# Design review: a minibinder for a DUF4019 domain protein

Target, a DUF4019 domain-containing protein from Gammaproteobacteria: MRHASVVMCLFLAAAPLTSLAQQTATPRPATPAPRPAPAAQPGQPALTPAQQAELAKQNAEMIQAAQKVLQMVDAGQLPQLWDGASVVAKRAVTRENFANQIGAQRKRLGAVAGRGQAAVTRVRYNAGASVPEGLYVNVSFPTRFANAPQPVRELVSFRLDEDKVWRLAGYSLPDAK

Starting binder, 66 residues: PLGIVFQIYDKFQKALSSGASAEEFERMLRELYEELKREYGENAEEVEEEFKRLAKEFLEEFKKRQ

Predicted structure:
């Protein structure tokens, strides 16, 4: 039962892999020039200032939603969190397993000591993928836990369901040891 | 729009922190439902089942904490 993050990571692995593919393991002289958001891909028009403002607003709204998910996780409201989840999450894990697996992980990690800056990514899965098709928004936080020596990435995923509502698709700790 | 579970959770936390009774929390949930009906307009029936199910679960949890 300690592999609940494995189930949730299936929904999230593609987004991190896309980002990591840009950073390949080759030893490049990558000067530490931080890049806030990925630059527009070749062949796509650059975002206008109005589009950038709308994206930033959307990101802020999704971060706020993710923070409420984290508040519910911190408070142990895991059955209630599952009750509001997307159908894709409900088909992937039972209410009981969702609550028990996340609860056990969080009990082992202990109290939250702090959370750093959120990062938002977007990914679309097509029919036939290992993750149910749809548009996903992934919000990750570097979180310090009382019983962990290093920050642990908390990953909250949302799916735009068929009724156009963003619902929880997953909560995972992909880097927890 | 975001799933309604988050708006219900906001009311749940406010009710707990203010020391509300279960009856007061139930009233807060009915008021939230009326607000959501105005927001969703003709789509209000689509959210009604979800709201009632979630509100029941949160009300039961609230009573346990009393």

The site spans a helical surface and neighbouring strands of the target. The binder's N-terminal loop forms backbone hydrogen bonds with target Trp166, and its helix 1 rests against target Lys68, Val69 and Met72. Binder helix 3 covers a more polar stretch that includes target Gln80, Asp83, Arg95 and Arg167.

All structures here are computed, and each effect on binding is a prediction drawn from them, not a measurement. Every trial starts from the baseline, the best design so far.

## Helix 1 and the far end of helix 3

Trial 1 is F6Y+R65E, and predicted binding deteriorates sharply. Binder Phe6 sits among target Lys68, Val69 and Phe158, while binder Arg65 only grazes target Ala75 and Gln77. The variant cannot be placed reliably. A hydroxyl may be costly in the largely nonpolar pocket at position 6, but the charge reversal could also contribute. Neither swap is kept.

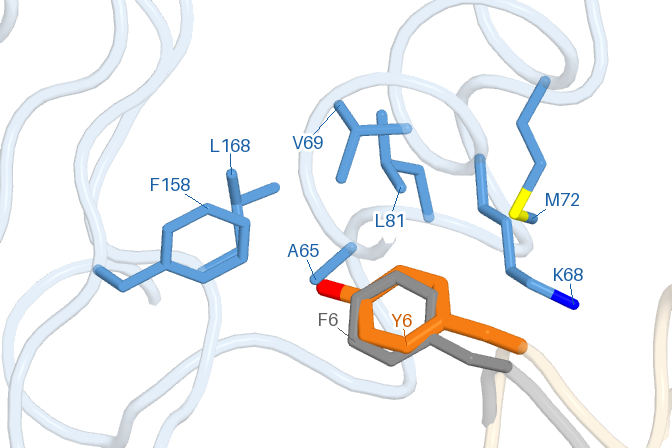
F6Y near target Lys68, Val69 and Phe158, with the old side chain gray, the new one orange and target residues blue. Here and below, any dashes link polar atoms that lie close in one sampled model; the text goes by what most predictions agree on, which may be fewer bonds.

In trial 2, D10Q is expected to leave a much weaker binder. Binder Asp10 lies against target Lys68 and forms a salt bridge with it. No dependable pose emerges for the variant, but glutamine is longer and neutral, so loss of the charge pair is a likely cause. The binder keeps Asp10.

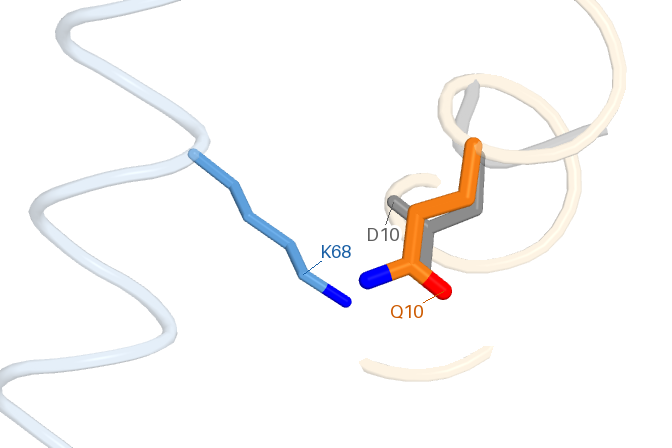
D10Q beside target Lys68, with the variant laid onto the baseline pose.

Trial 3, Y9F+E61N, makes the design bind far worse in the prediction. Binder Tyr9 contacts target Gln71, Met72 and Gln77, and binder Glu61 just reaches target Gln80. The tyrosine hydroxyl may suit the nearby glutamines, though two swaps and an uncertain pose leave that unproven. The starting design remains the baseline.

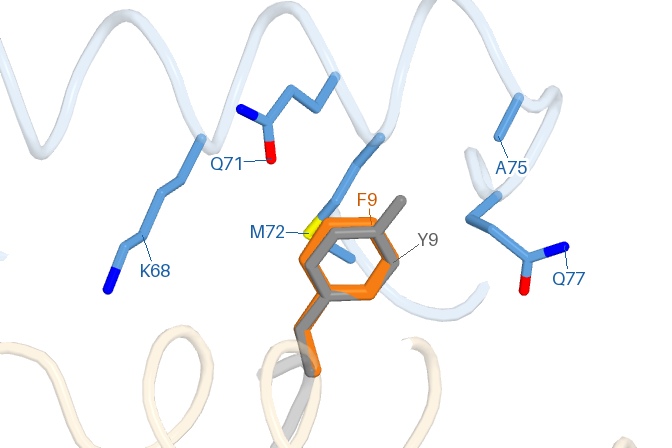
Y9F overlaid on the baseline pose, near target Gln71, Met72 and Gln77.

Trial 4, F6I+F58M, is computed to be strongly affinity-reducing. It removes two binder rings: Phe6 from its pocket, and Phe58 from against target Met72 and Gln80. Both replacements are hydrophobic, yet the variant finds no convincing placement, which suggests that shape matters at one or both positions. The pair is dropped.

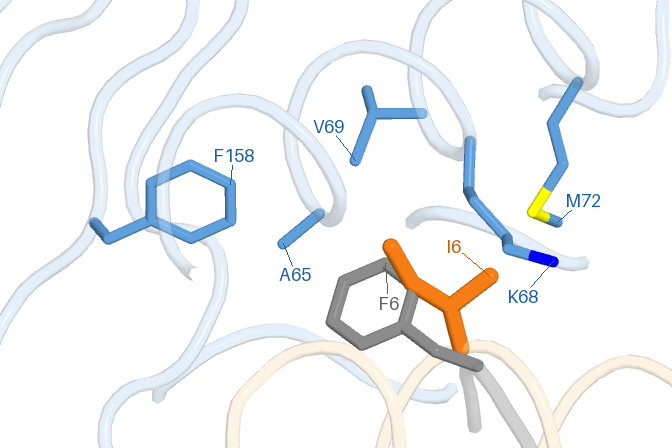
F6I among target Ala65, Lys68, Val69 and Phe158.

## The N-terminal loop and the face of helix 3

In trial 5, the binder bearing G3S+E46K is predicted to engage the target more tightly than the baseline does. Binder Ser3 keeps the backbone hydrogen bond that glycine makes with target Trp166 and adds contact with target Arg167. Binder position 46 has no steady partner on the target before or after. Serine is therefore the more visible explanation, although an indirect effect of the lysine cannot be excluded. Both swaps enter the baseline.

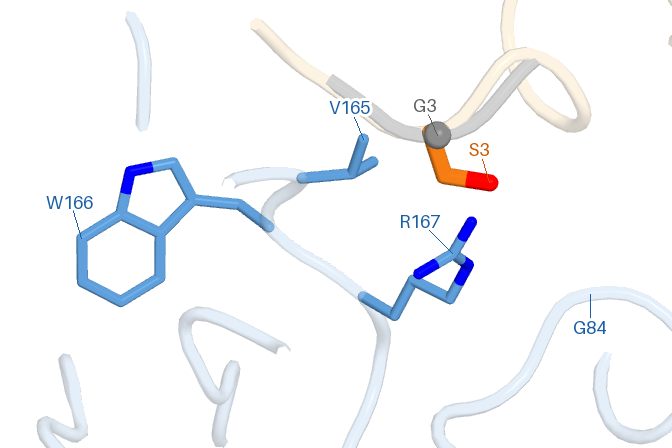
G3S beside target Val165, Trp166 and Arg167.

Trial 6 introduces S3D+R53Q, and modelled binding falls steeply. In the baseline, binder Arg53 hydrogen-bonds to the backbone of target Asp83, despite lying near the like charge of target Lys90. The variant has no trustworthy pose. Glutamine may fail to reach that backbone, or aspartate may disturb the loop's pairing with target Trp166. The baseline stands.

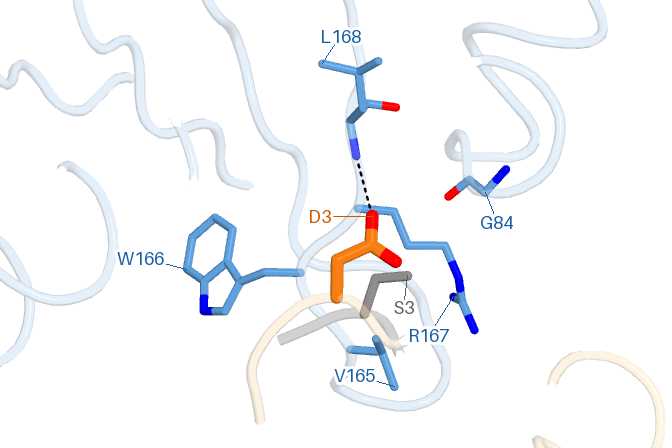
S3D near target Gly84, Trp166 and Arg167.

Swapping in L54K+R65H in trial 7 is expected to weaken the binder greatly. Binder Leu54 rests on target Asp83, whereas binder Arg65 is peripheral. Lysine might look like a natural partner for aspartate, but no well-defined complex results. Possibly the leucine's packing is worth more than a charge confined between the two proteins. Both swaps are discarded.

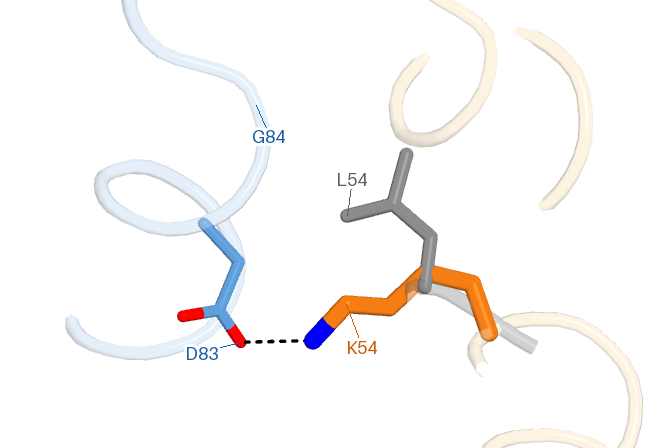
L54K next to target Asp83 and Gly84.

Trial 8, L2E, makes predicted binding far worse. Binder Leu2 touches target Met62 and Ala65, while glutamate instead forms a salt bridge with target Lys68. Binder Pro1 and Ser3 lose their backbone bonds to target Trp166, and Ser3 also loses target Arg167. Binder Leu54 gains contact with target Gly84. The charge appears to draw the loop off the strand, at a cost the new contacts do not repay, and the swap is dropped.

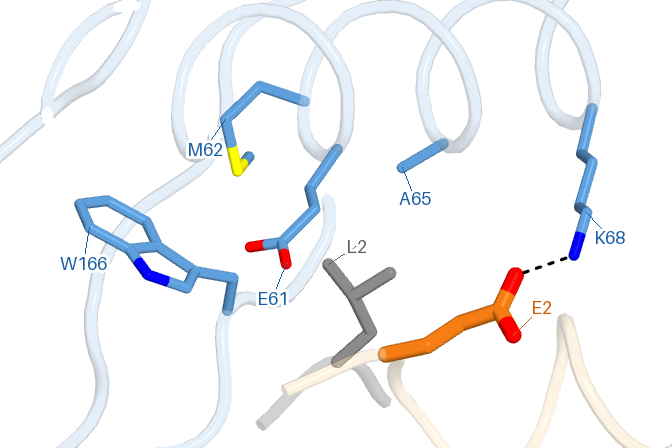
L2E with target Met62, Ala65, Lys68 and Trp166.

Trial 9, E50Q+E61L, is modelled as severely affinity-reducing. Binder Glu50 forms a salt bridge with target Arg167, and in this baseline binder Glu61 lies against target Gln80. The variant's placement is unresolved. Neutralising the bridge and putting leucine against a polar neighbour are both plausible costs, and neither swap carries forward.

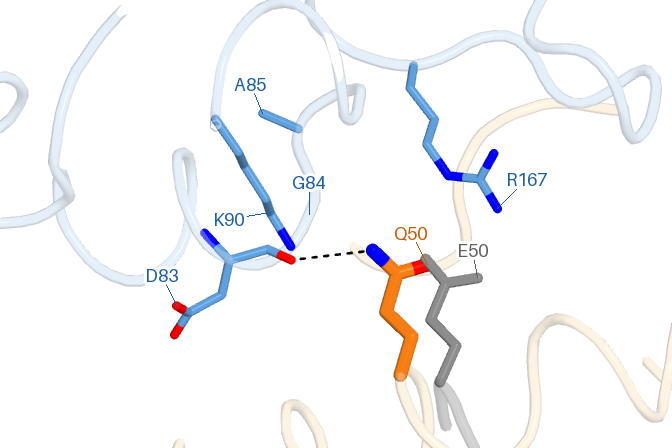
E50Q near target Asp83, Lys90 and Arg167.

With S3E+F58Q in trial 10, the binder is predicted to hold the target much less tightly. A long acid replaces binder Ser3 beside target Trp166 and Arg167, and a polar amide replaces the ring that covers target Met72 and Gln80. Either could be disruptive, and there is no reliable pose to distinguish them. The baseline is unchanged.

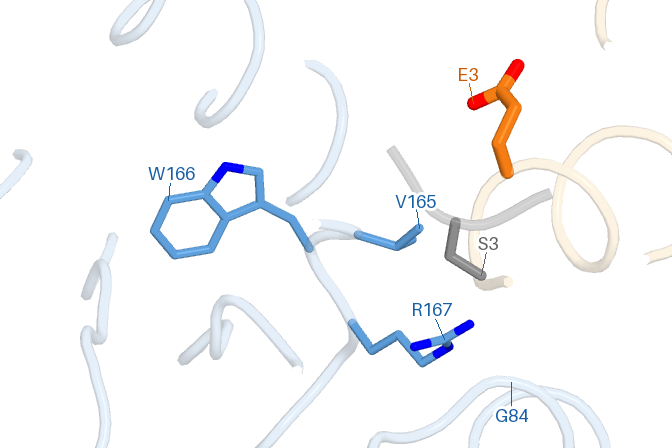
S3E beside target Val165, Trp166 and Arg167.

Trial 11 is F58Y alone, and computed binding deteriorates badly. Binder Tyr58 retains the contact with target Gln80 but loses target Met72, while binder Tyr9 picks up target Gln77. The added hydroxyl seems to shift the ring away from its hydrophobic partner, so the binder keeps Phe58.

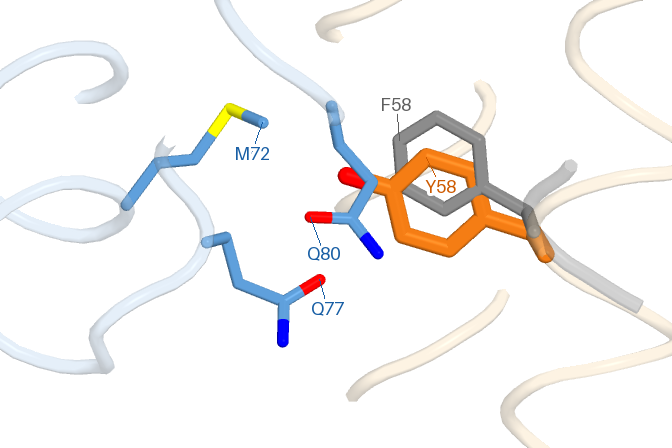
F58Y with target Met72, Gln77 and Gln80.

In trial 12, E50L+R53Y is expected to yield a far weaker binder. Leucine cannot reproduce binder Glu50's salt bridge with target Arg167, and tyrosine may not replace binder Arg53's bond to the backbone of target Asp83. The pose is too uncertain to check, and the pair is dropped. As in trial 9, losing the acid accompanies a large decline, but neither trial isolates it.

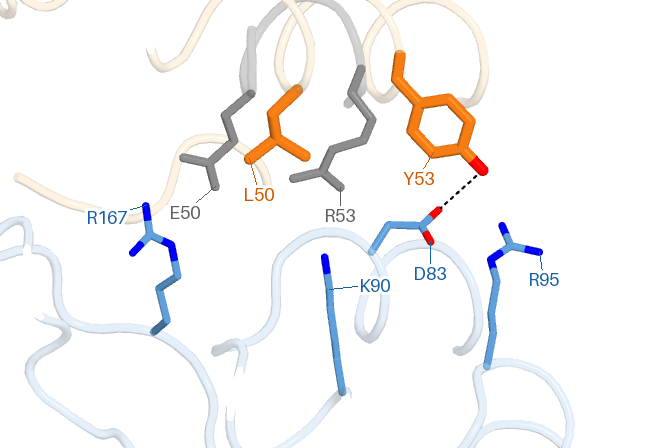
E50L+R53Y near target Asp83, Lys90, Arg95 and Arg167.

## The hydrophobic patch around target Phe158

Trial 13, L2M, is predicted to make the design bind better. Binder Met2 keeps leucine's contacts with target Met62 and Ala65 and also reaches target Phe158 and Trp166. Its longer, unbranched side chain probably fits further into the patch and, unlike glutamate, has no charge to draw it elsewhere. L2M joins the baseline.

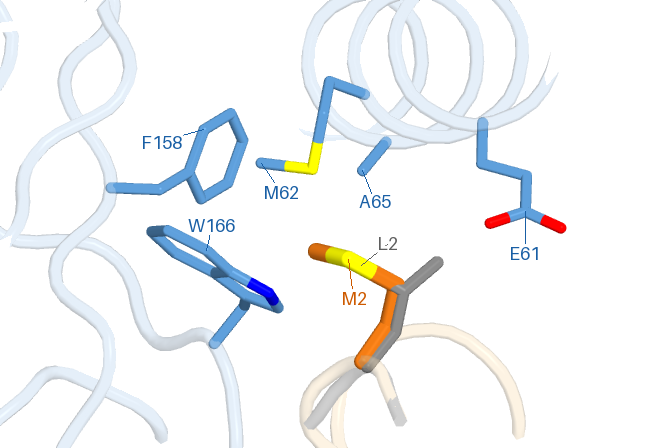
L2M among target Met62, Ala65, Phe158 and Trp166.

Trial 14, F6L, is computed to be roughly affinity-neutral. Binder Leu6 keeps target Lys68 and Val69, gains Ala65, and gives up Met72 and Phe158. Binder Met2 loses target Met62, Phe158 and Trp166, while binder Tyr9 and Tyr40 gain target Gln71 and Val165, respectively. These changes may offset one another, so an aromatic ring does not appear essential here. With no clear gain, the baseline retains Phe6.

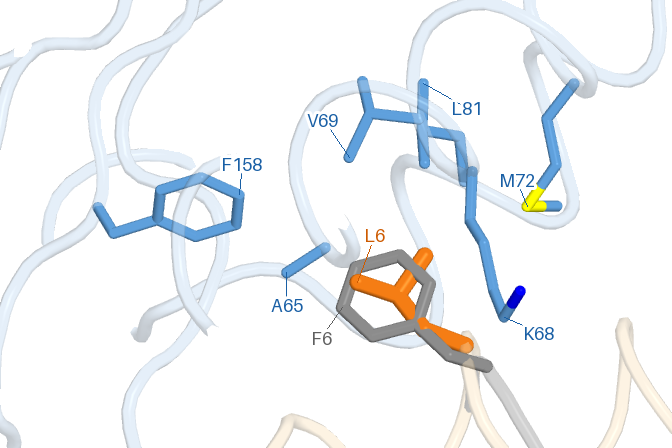
F6L among target Ala65, Lys68, Val69, Met72 and Phe158.

## The polar patch around target Asp83

In trial 15, the binder bearing E57S+E61Q is predicted to engage the target more tightly. Binder Glu57 forms a salt bridge with target Arg95 but also presses against the like-charged target Asp83. Serine instead hydrogen-bonds to target Gln80, Asp83 and Arg95. Binder Gln61 settles against target Gln80, which glutamate only brushes in this baseline. Binder Tyr9, Phe12 and Phe58 also gain contact with target Gln71, Gln77 and Met72, respectively. Relief of charge repulsion may let both helices seat more closely, though the credit belongs to the pair. Both swaps are kept.

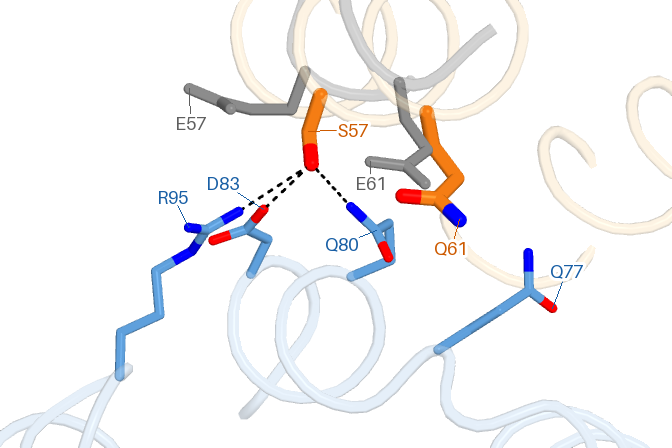
E57S+E61Q with target Gln77, Gln80, Asp83 and Arg95.

## The interface as a whole

The best design carries L2M+G3S+E46K+E57S+E61Q. It is predicted to bind far better than the starting design, and its interface is modelled with confidence.

Final binder: PMSIVFQIYDKFQKALSSGASAEEFERMLRELYEELKREYGENAEKVEEEFKRLAKSFLEQFKKRQ

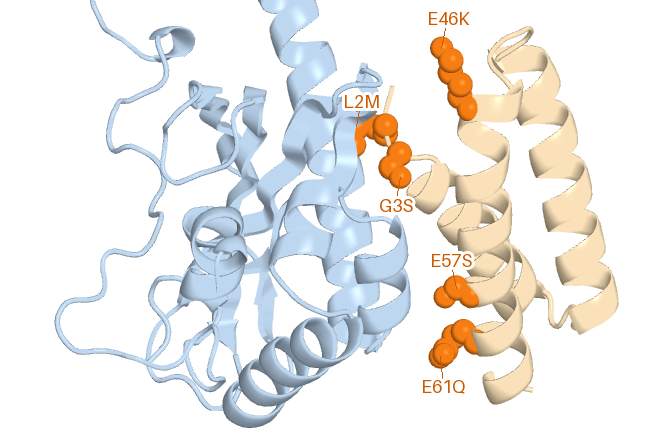
The final complex, with the target pale blue, the binder pale orange and side chains that differ from the start as orange spheres.

In the binder's N-terminal loop, the predictions favor backbone pairing with target Trp166, a flexible hydrophobic Met2 and a small, neutral Ser3. They disfavor glutamate at position 2, and both paired swaps that put an acid at position 3 fare poorly.

On binder helix 1, they favor phenylalanine or leucine at position 6, Tyr9 beside target Gln71 and Met72, and Asp10 opposite target Lys68. On helix 3, they favor Glu50 opposite target Arg167, Arg53 and Leu54 left in place, Phe58 against target Met72, and neutral polar residues at positions 57 and 61. Support for positions 2, 6, 10 and 58 includes single swaps, while the rest comes only from pairs.

The clearest changes to avoid are an acid at binder position 2, loss of the charge at position 10 and a hydroxyl on the ring at position 58. Salt bridges appear useful on this target only where they neither displace the loop nor crowd a like charge.